Reading a Nanobody Interface on Prevotella TonB, One Candidate at a Time

The target was the energy transducer TonB from Prevotella, and the binder was a nanobody; both are numbered sequentially along the chains shown here.

Target sequence: MEEKASFPGGSDACLKYIADNLRYPDNCINGVLTGLVIVSFTVNEDGNLSDIKVERTLDHMLDEEVIRVVKSMPKWKPAKLNGKAVKSKYTIPVNFRVSELDK

Starting nanobody, our first baseline: QVQLVESGGGLVQAGGSLRLSCAASGRTLGIIYAGWFRQAPGKEREFVAVVRWSDGSTDYAHSVKGRFTISRDNAKNTVYLQMNSLKPEDTAVYYCAVLNIDEDFNVTLYWGQGTQVTVSS

Predicted complex (target, then binder):
């Protein structure tokens, strides 16, 4: 793999997109779940995403929201091998955490 | 890593006003929501107000609607709570909270240390 698939504008643009589009239910803010949601998808040669699925589940509502955000993404830049766009699998481990109260 | 610093608490007479500020510093590119919670002695921490960082849309606990206003300044990474028409039942420690995603896709709910608001009759 000479070039990995990437979100248009790079990792900072991807982060900003997720931040702008992720919706957190009120019950999740007040009783924040901790844990890992792993979502995977195929970045096709044309940049469209397919086979979007949760590889590791945490909570039904959070899992669905992560999938919704991924489905809403613009076309990605596909992976390239020998200058030619190829399909690739991309995996995002989204880790939900609560900070310790600072003293 | 995000650090939250609240300010603006204090002692005020019933009917008075206070303005709370919460400055977020560190890796703040990915702020999703910011909000205020409060906890009175012997009670559970309760929701007060939240603002969605991207579009500024807001929501409030019923008990404060019409009296409190949350706002944010994206350039300063600061969230505010304007508290008007204060009542003794508003007495509590007020906590700033920020939901942030970092470049490793950690979605973390950060809490401030809290600032005391005391409303005397």
């Amino acid at each position: 793999m000479e070039e990995k698939a990437s979100f248009p504008g790079g990792s900072d643009a991807c982060l900003k997109y997720i931040a702008d589009n992720l919706r957190y239910p009120d019950n999740c803010i007040n009783g924040v779940l901790t844990g890992l949601v792993i979502v995977s998808f195929t970045v096709n040669e044309d940049g469209n995403l397919s086979d979007i699925k949760v590889e590791r589940t945490l909570d039904h509502m959070l899992d669905e929201e992560v999938i919704r955000v991924v489905k809403s993404m613009p076309k990605w830049k596909p992976a390239k091998l020998n200058g030619k766009a190829v399909k690739s699998k991309y995996t995002i481990p989204v880790n939900f955490r609560v900070s310790e109260l600072d003293k | 890593q995000v650090q939250l610093v609240e300010s603006g608490g204090g002692l005020v007479q019933a009917g008075g006003s206070l303005r709370l500020s919460c400055a977020a510093s560190g890796r703040t590119l990915g702020i999703i929501y910011a909000g205020w919670f409060r906890q009175a002695p012997g009670k559970e921490r309760e929701f007060v107000a939240v603002v969605r960082w991207s579009d500024g849309s807001t929501d409030y606990a019923h008990s404060v609607k019409g009296r409190f206003t949350i706002s944010r300044d994206n350039a300063k990474n600061t969230v505010y709570l304007q508290m008007n028409s204060l009542k003794p039942e508003d007495t509590a420690v007020y906590y700033c909270a920020v939901l942030n995603i970092d470049e490793d896709f950690n979605v973390t709910l950060y809490w401030g240390q809290g600032t005391q608001v005391t409303v005397s009759s």

Every structure and every binding outcome in this talk was computed from models, not measured at the bench.

The first candidate carried two mutations, Arg52 to Tyr in CDR2 and Thr108 to Glu in CDR3. Once both were made, the predicted interaction with the target was preserved, about the same as in the baseline. The binder's Arg52 side chain had hydrogen-bonded to the backbone of target Asp20, with target Arg23 uncomfortably close. Tyr52 packed on Arg23 instead and hydrogen-bonded to the backbone of Tyr24. Glu108 gained a salt bridge with target Arg97, but neighboring Leu109 lost its backbone hydrogen bonds to Arg97 and Ser99. Those gains and losses may have cancelled out. The baseline stayed as it was.

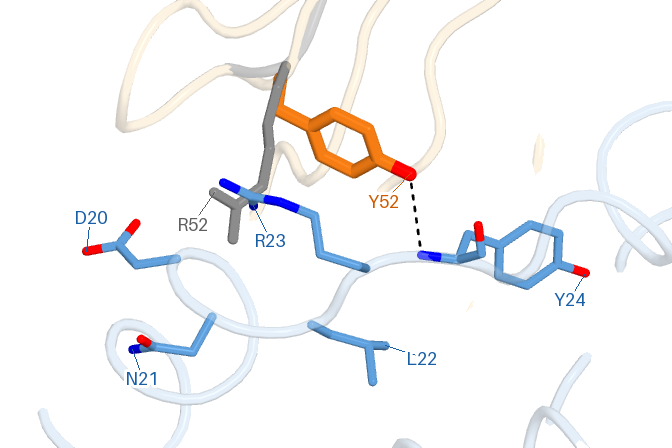
Arg52 to Tyr, with the old side chain in gray, the new one in orange and target residues Asp20 to Tyr24 in blue. In every panel, a dashed line is a polar contact in that particular model; some don't hold up in repeat predictions, and the text doesn't count them.

Next came Phe105 to Leu and Thr108 to Tyr, both in CDR3. Against the target, this pair made for a far worse binder, by prediction. In the baseline, Phe105 sat among target Cys14, Ile18, Ile92 and Val94, a greasy pocket between helix and strand, while Thr108 lay along Arg97 and Ser99. With the mutations, the model could not place either new side chain dependably. Leucine is smaller than phenylalanine and lacks its flat ring, so it may have filled the pocket poorly, but the two changes were never separated. The baseline was kept.

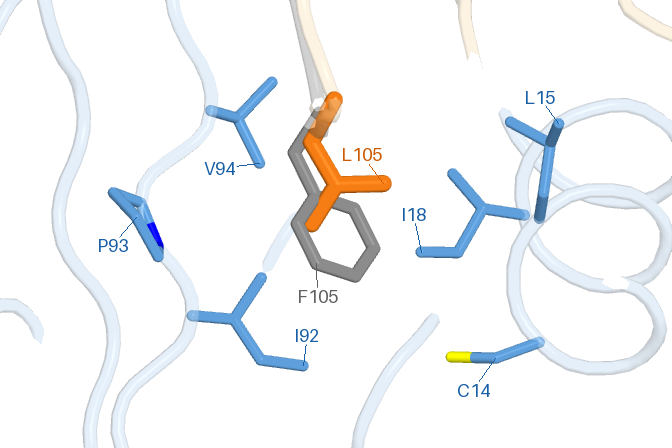
Phe105 to Leu, shown with target residues Cys14, Leu15, Ile18, Ile92, Pro93 and Val94.

The third candidate combined Ser54 to Trp in CDR2 with Tyr110 to Asp late in CDR3. According to the structural model, the pair decreased binding to the target. Trp54 touched target Asp20, just as Ser54 had, so its extra bulk bought no new partner. Tyr110 had rested on target Ser99, and Asp110 held no steady contact at all. Nearby, Asn106 and Thr108 also lost some of their packing. A small, charged side chain probably covers that edge less well than a broad aromatic one. The baseline did not change.

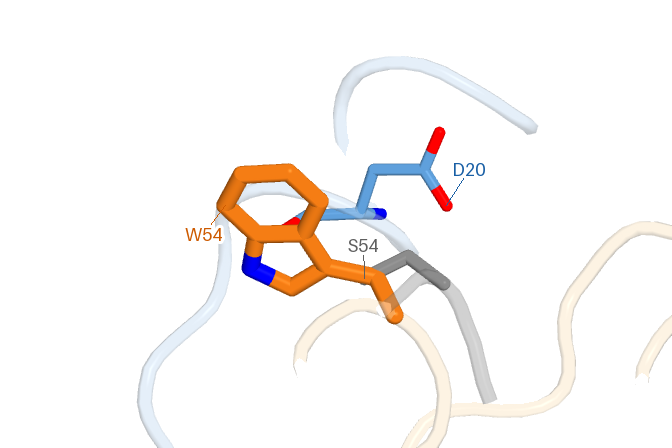
Ser54 to Trp, drawn beside target residue Asp20.

Then Ser54 to Ile was tried together with Asn106 to Gln in CDR3. For this variant, predicted target affinity was higher than the baseline's, and it became the new baseline. Ile54 packed on target Asp20, as serine had. Gln106 kept the hydrogen bond to target Asn95 and the packing on Arg97, and added packing on Asn95 itself. Glutamine is one carbon longer than asparagine with the same amide end, which may have let it reach further without giving up its polar contact. Phe105 also picked up Leu15 and Pro93. Which mutation did more cannot be said.

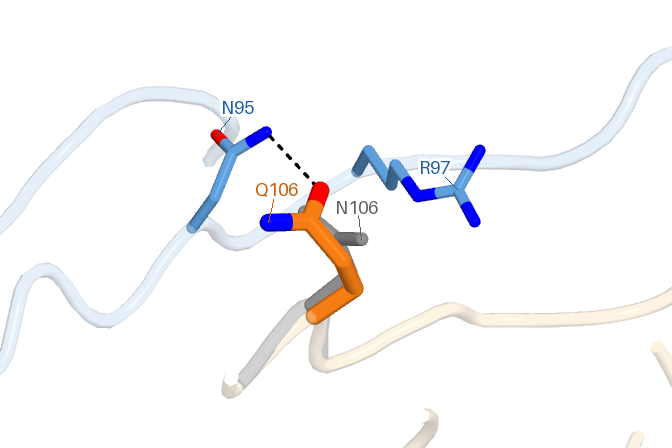
Asn106 to Gln, shown with target residues Asn95 and Arg97.

On that new baseline, two neighbors in CDR3 were changed: Leu109 to Val and Tyr110 to Phe. All told, the double variant was predicted to bind the target far more weakly. Leu109 had packed on target Val32 and paired through its backbone with Arg97 and Ser99. Val109 touched Ile29 and Val98 instead, and the backbone pairing was gone. Phe110 no longer held on to Ser99. Losing that strand-like pairing is a plausible cause, though either mutation could have triggered it. The baseline was retained.

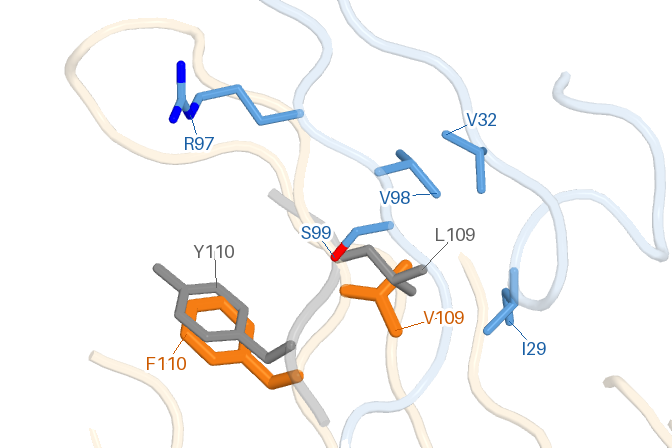
Leu109 to Val and Tyr110 to Phe, with target residues Ile29, Val32, Arg97, Val98 and Ser99.

The next candidate changed CDR1 twice, Arg27 to Asp and Tyr33 to Ala. Once both were made, the interaction with the target was badly undermined in the prediction. Arg27 had formed a salt bridge with target Asp12, and Tyr33 had packed on target Tyr24. Neither replacement could be placed with any confidence. At position 27 the charge was reversed, so an attraction to Asp12 would be expected to become a repulsion. The pair was tested only together, and the baseline stood.

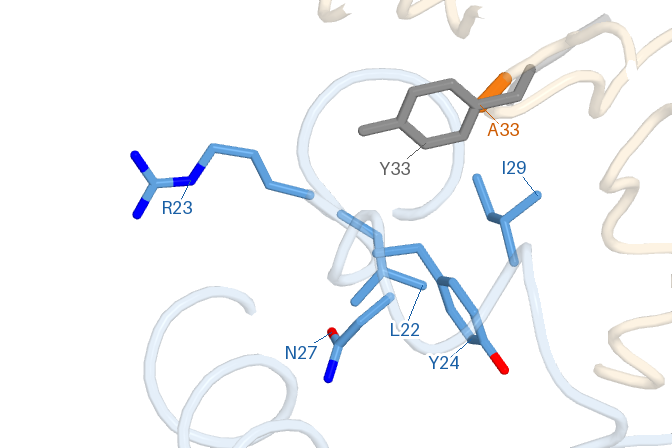
Tyr33 to Ala, shown with target residues Leu22, Arg23, Tyr24, Asn27 and Ile29.

Two larger aromatics followed in CDR3, Ile101 to Phe and Leu109 to Trp. Against the target, they were predicted to make for a far worse binder. Yet Phe101 touched the same helix residues as Ile101 had, Leu15, Ile18 and Ala19, and Trp109 kept both the packing on Val32 and the backbone pairing with Arg97 and Ser99. The contacts therefore do not explain the size of the drop. The baseline was unchanged.

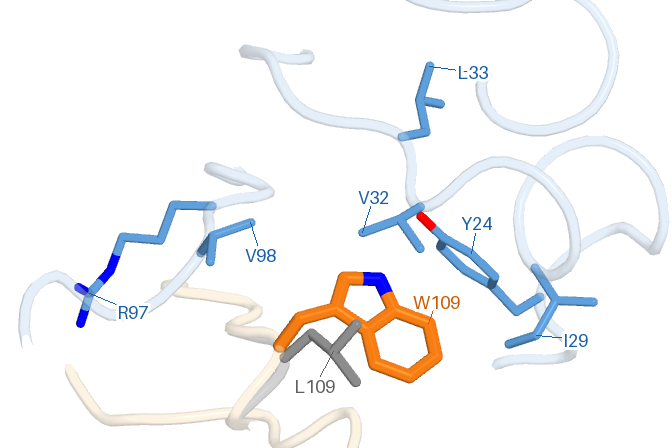
Leu109 to Trp, with target residues Tyr24, Ile29, Val32, Leu33, Arg97 and Val98.

Back in CDR1, Gly30 to Tyr was paired with Ile31 to Leu. According to the structural model, this pair increased binding to the target, and it became the baseline. Gly30 had only grazed target Ala19. Tyr30 lay across Leu15 and Lys16 on the same helix, while Leu31 still only brushed Ala19, as isoleucine had. The likelier contributor is the tyrosine, since glycine has no side chain to offer, but the two were not tested apart.

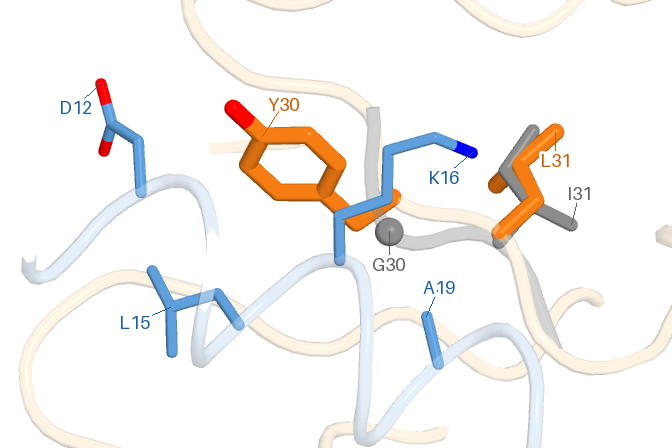
Gly30 to Tyr and Ile31 to Leu, with target residues Asp12, Leu15, Lys16 and Ala19.

The following candidate carried Val107 to Ile and, once more, Thr108 to Glu. For this variant, predicted target affinity was lower than the baseline's. On paper the contacts looked good: Ile107 kept its backbone pairing with target Asn95 and Arg97 and added packing on Val94, while Glu108 formed a salt bridge with Arg97. Phe105 did lose its touch on Pro93, but that is a thin explanation, and the result is best left unexplained. The baseline stayed in place.

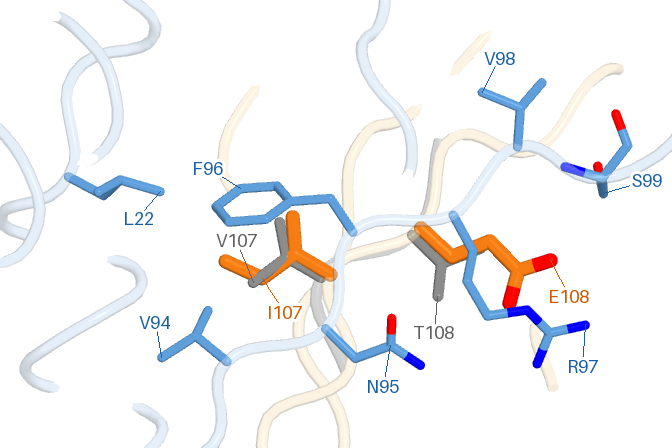
Val107 to Ile and Thr108 to Glu, with target residues Leu22, Val94 to Val98, and Ser99.

Asp102 to Val and Tyr110 to Leu were then tested in CDR3. All told, this variant was predicted to bind the target more weakly. Asp102 had skimmed target Leu15 and Arg97, and Val102 skimmed only Leu15. Leu110 merely grazed Ser99, where Tyr110 had packed on it. Less cover over Ser99 may have contributed, though the pair leaves the blame shared. The baseline held.

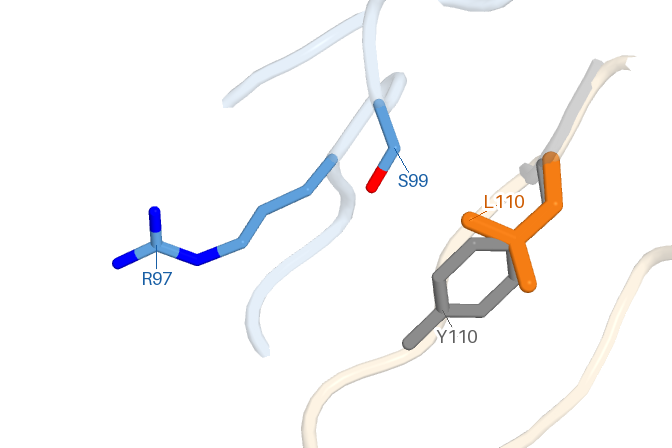
Tyr110 to Leu, shown with target residues Arg97 and Ser99.

Next, Tyr33 to Trp in CDR1 joined Arg52 to Phe in CDR2. Once they were made, the interaction with the target was undermined, again as a prediction. Tyr33 had hydrogen-bonded through its side chain to the backbone of target Tyr24, and Arg52 likewise to that of Asp20. Trp33 packed on Tyr24 and Ile29, and Phe52 on Arg23, but both hydrogen bonds were gone. Phenylalanine has no polar group to replace arginine's, which may be part of the loss. The baseline was kept.

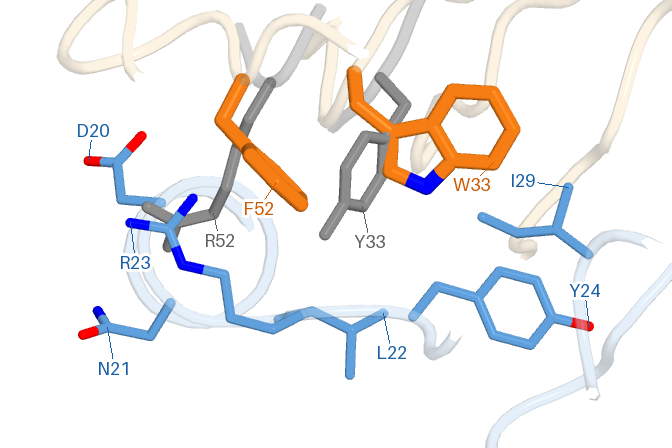
Tyr33 to Trp and Arg52 to Phe, with target residues Asp20 to Tyr24 and Ile29.

Tyr33 to Leu and Ile54 to Leu came next. Against the target, the two were predicted to make for a worse binder. Leu33 packed on target Tyr24 and Ile29 without tyrosine's hydrogen bond, and Leu54 still packed on Asp20. Arg52 lost its hydrogen bond to Asp20 as well. These contacts do not settle which mutation did the harm. The baseline remained.

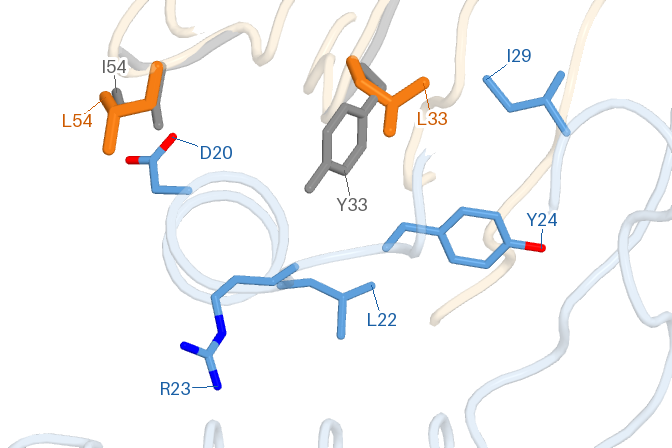
Tyr33 to Leu and Ile54 to Leu, with target residues Asp20, Leu22, Arg23, Tyr24 and Ile29.

Another candidate joined Tyr33 to Pro with Phe105 to Ser. According to the structural model, binding to the target decreased greatly. Neither new residue could be placed reliably. Phe105 had been buried against Cys14, Leu15, Ile18, Ile92, Pro93 and Val94, and a small, polar serine would be expected to leave that greasy pocket largely empty. Proline's share is unknown. The baseline carried on.

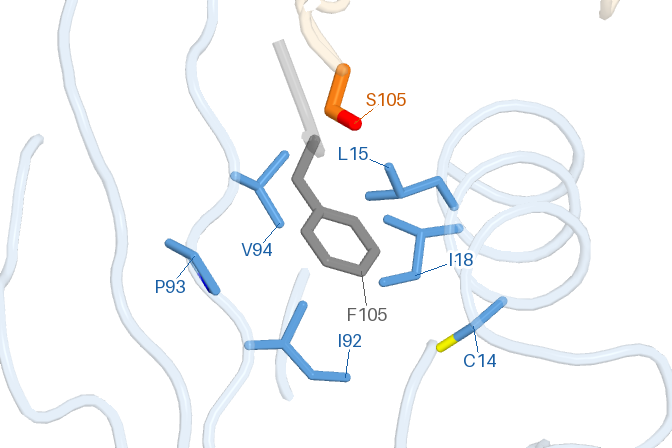
Phe105 to Ser, with target residues Cys14, Leu15, Ile18, Ile92, Pro93 and Val94.

Leu109 to Tyr and Tyr110 to Val were then made side by side. For this variant, predicted target affinity was lower than the baseline's. Tyr109 packed on target Cys28, Val32 and Val98 and kept the backbone pairing with Arg97 and Ser99, and Val110 still packed on Ser99. Nothing in those contacts accounts for the decline. The baseline stood.

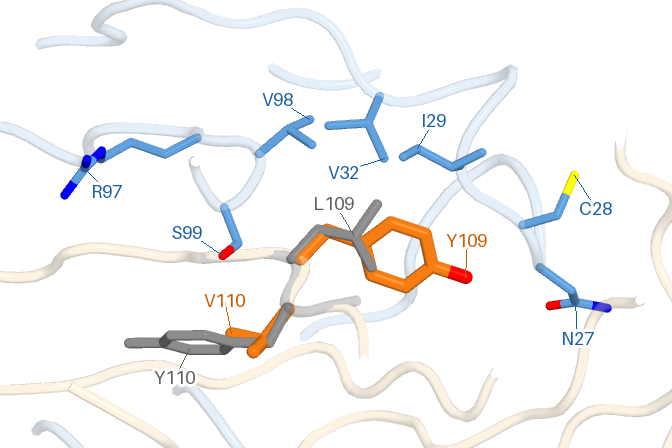
Leu109 to Tyr and Tyr110 to Val, with target residues Asn27, Cys28, Ile29, Val32, Arg97, Val98 and Ser99.

The next candidate trimmed two side chains, Tyr33 to Ala and Leu99 to Thr. All told, the variant was predicted to bind the target more strongly, and it became the baseline. Ala33 only brushed target Ile29, and Thr99 only brushed Tyr24, so both positions gave up contact. Meanwhile Tyr30 gained a hydrogen bond to Asp12 and packing on Ala19. Perhaps that firmer hold on the helix outweighed what was lost; the separate effects are unknown.

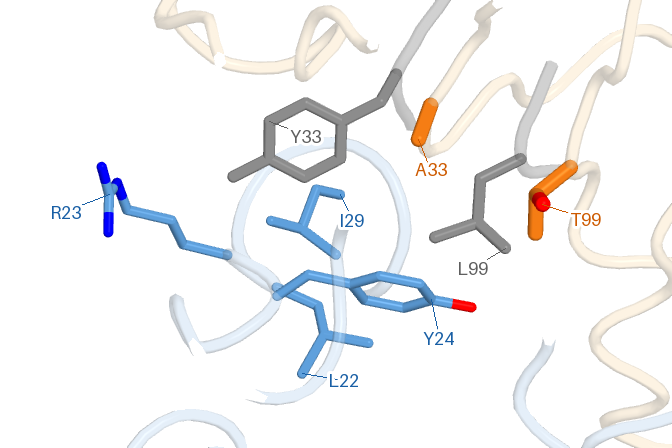
Tyr33 to Ala and Leu99 to Thr, with target residues Leu22, Arg23, Tyr24 and Ile29.

Finally, Ile54 to Leu was combined with Ile101 to Phe. Once they were made, the predicted interaction with the target was severely undermined. Leu54 kept Arg23 but lost Asp20 and Asn21. Phe101 again touched Leu15, Ile18 and Ala19, just as isoleucine had. Tyr30, however, lost its hydrogen bond to Asp12 and its packing on Lys16, which may account for some of the fall. The baseline was not replaced.

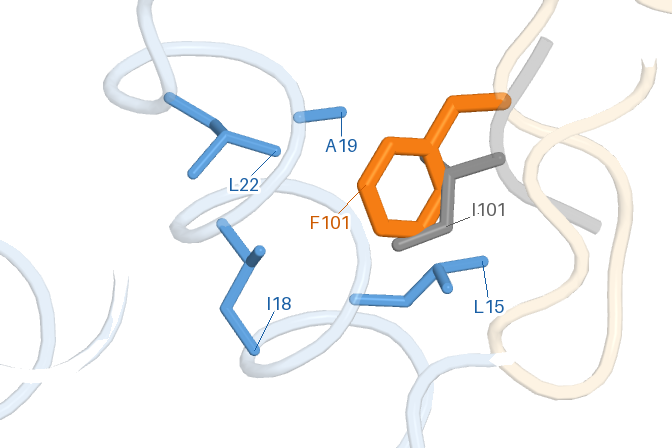
Ile101 to Phe, with target residues Leu15, Ile18, Ala19 and Leu22.

The best design overall was therefore the candidate with Tyr33 to Ala and Leu99 to Thr, built on Ser54 to Ile, Asn106 to Gln, Gly30 to Tyr and Ile31 to Leu. It was predicted to bind far better than the starting nanobody.

Final sequence: QVQLVESGGGLVQAGGSLRLSCAASGRTLYLIAAGWFRQAPGKEREFVAVVRWIDGSTDYAHSVKGRFTISRDNAKNTVYLQMNSLKPEDTAVYYCAVTNIDEDFQVTLYWGQGTQVTVSS

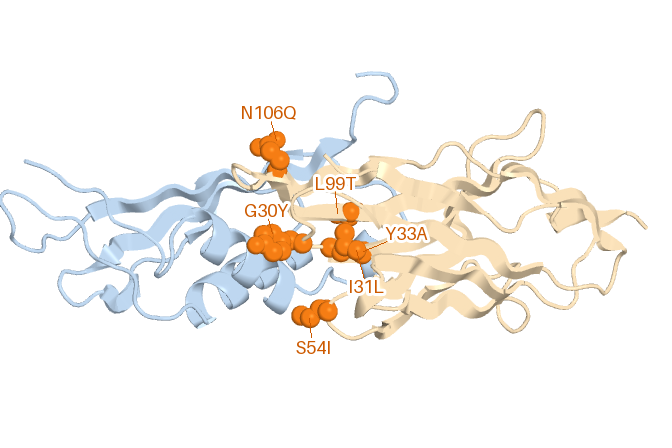
The whole final complex, with the target in pale blue, the binder in pale orange and the side chains that differ from the start as orange spheres.

So what does this target want from a binder? The predictions favor a large aromatic at 105, filling the greasy pocket between helix and strand; leucine and serine there both came with severe losses. They favor isoleucine at 101, against the helix, over phenylalanine. Along the target's strand, the backbone of 107 and 109 should stay paired, with leucine at 109, since valine, tryptophan and tyrosine all came in weaker candidates. Tyrosine at 110 suits the edge by Ser99; no replacement tried there came with a gain. Glutamine at 106 suits Asn95 and Arg97.

On the helix side, tyrosine at 30 reaches Asp12 and its neighbors, and isoleucine at 54 looks preferable to tryptophan or leucine. Position 52 seems to want a side chain that can hydrogen-bond, arginine or tyrosine rather than phenylalanine. Position 33 can be small, at least alongside threonine at 99. Avoid negative charge at 27, facing Asp12, and don't count on a salt bridge from 108 to Arg97, which never brought a gain. Most of these mutations were tested in pairs, so each lesson is a leaning of the models, not a settled rule.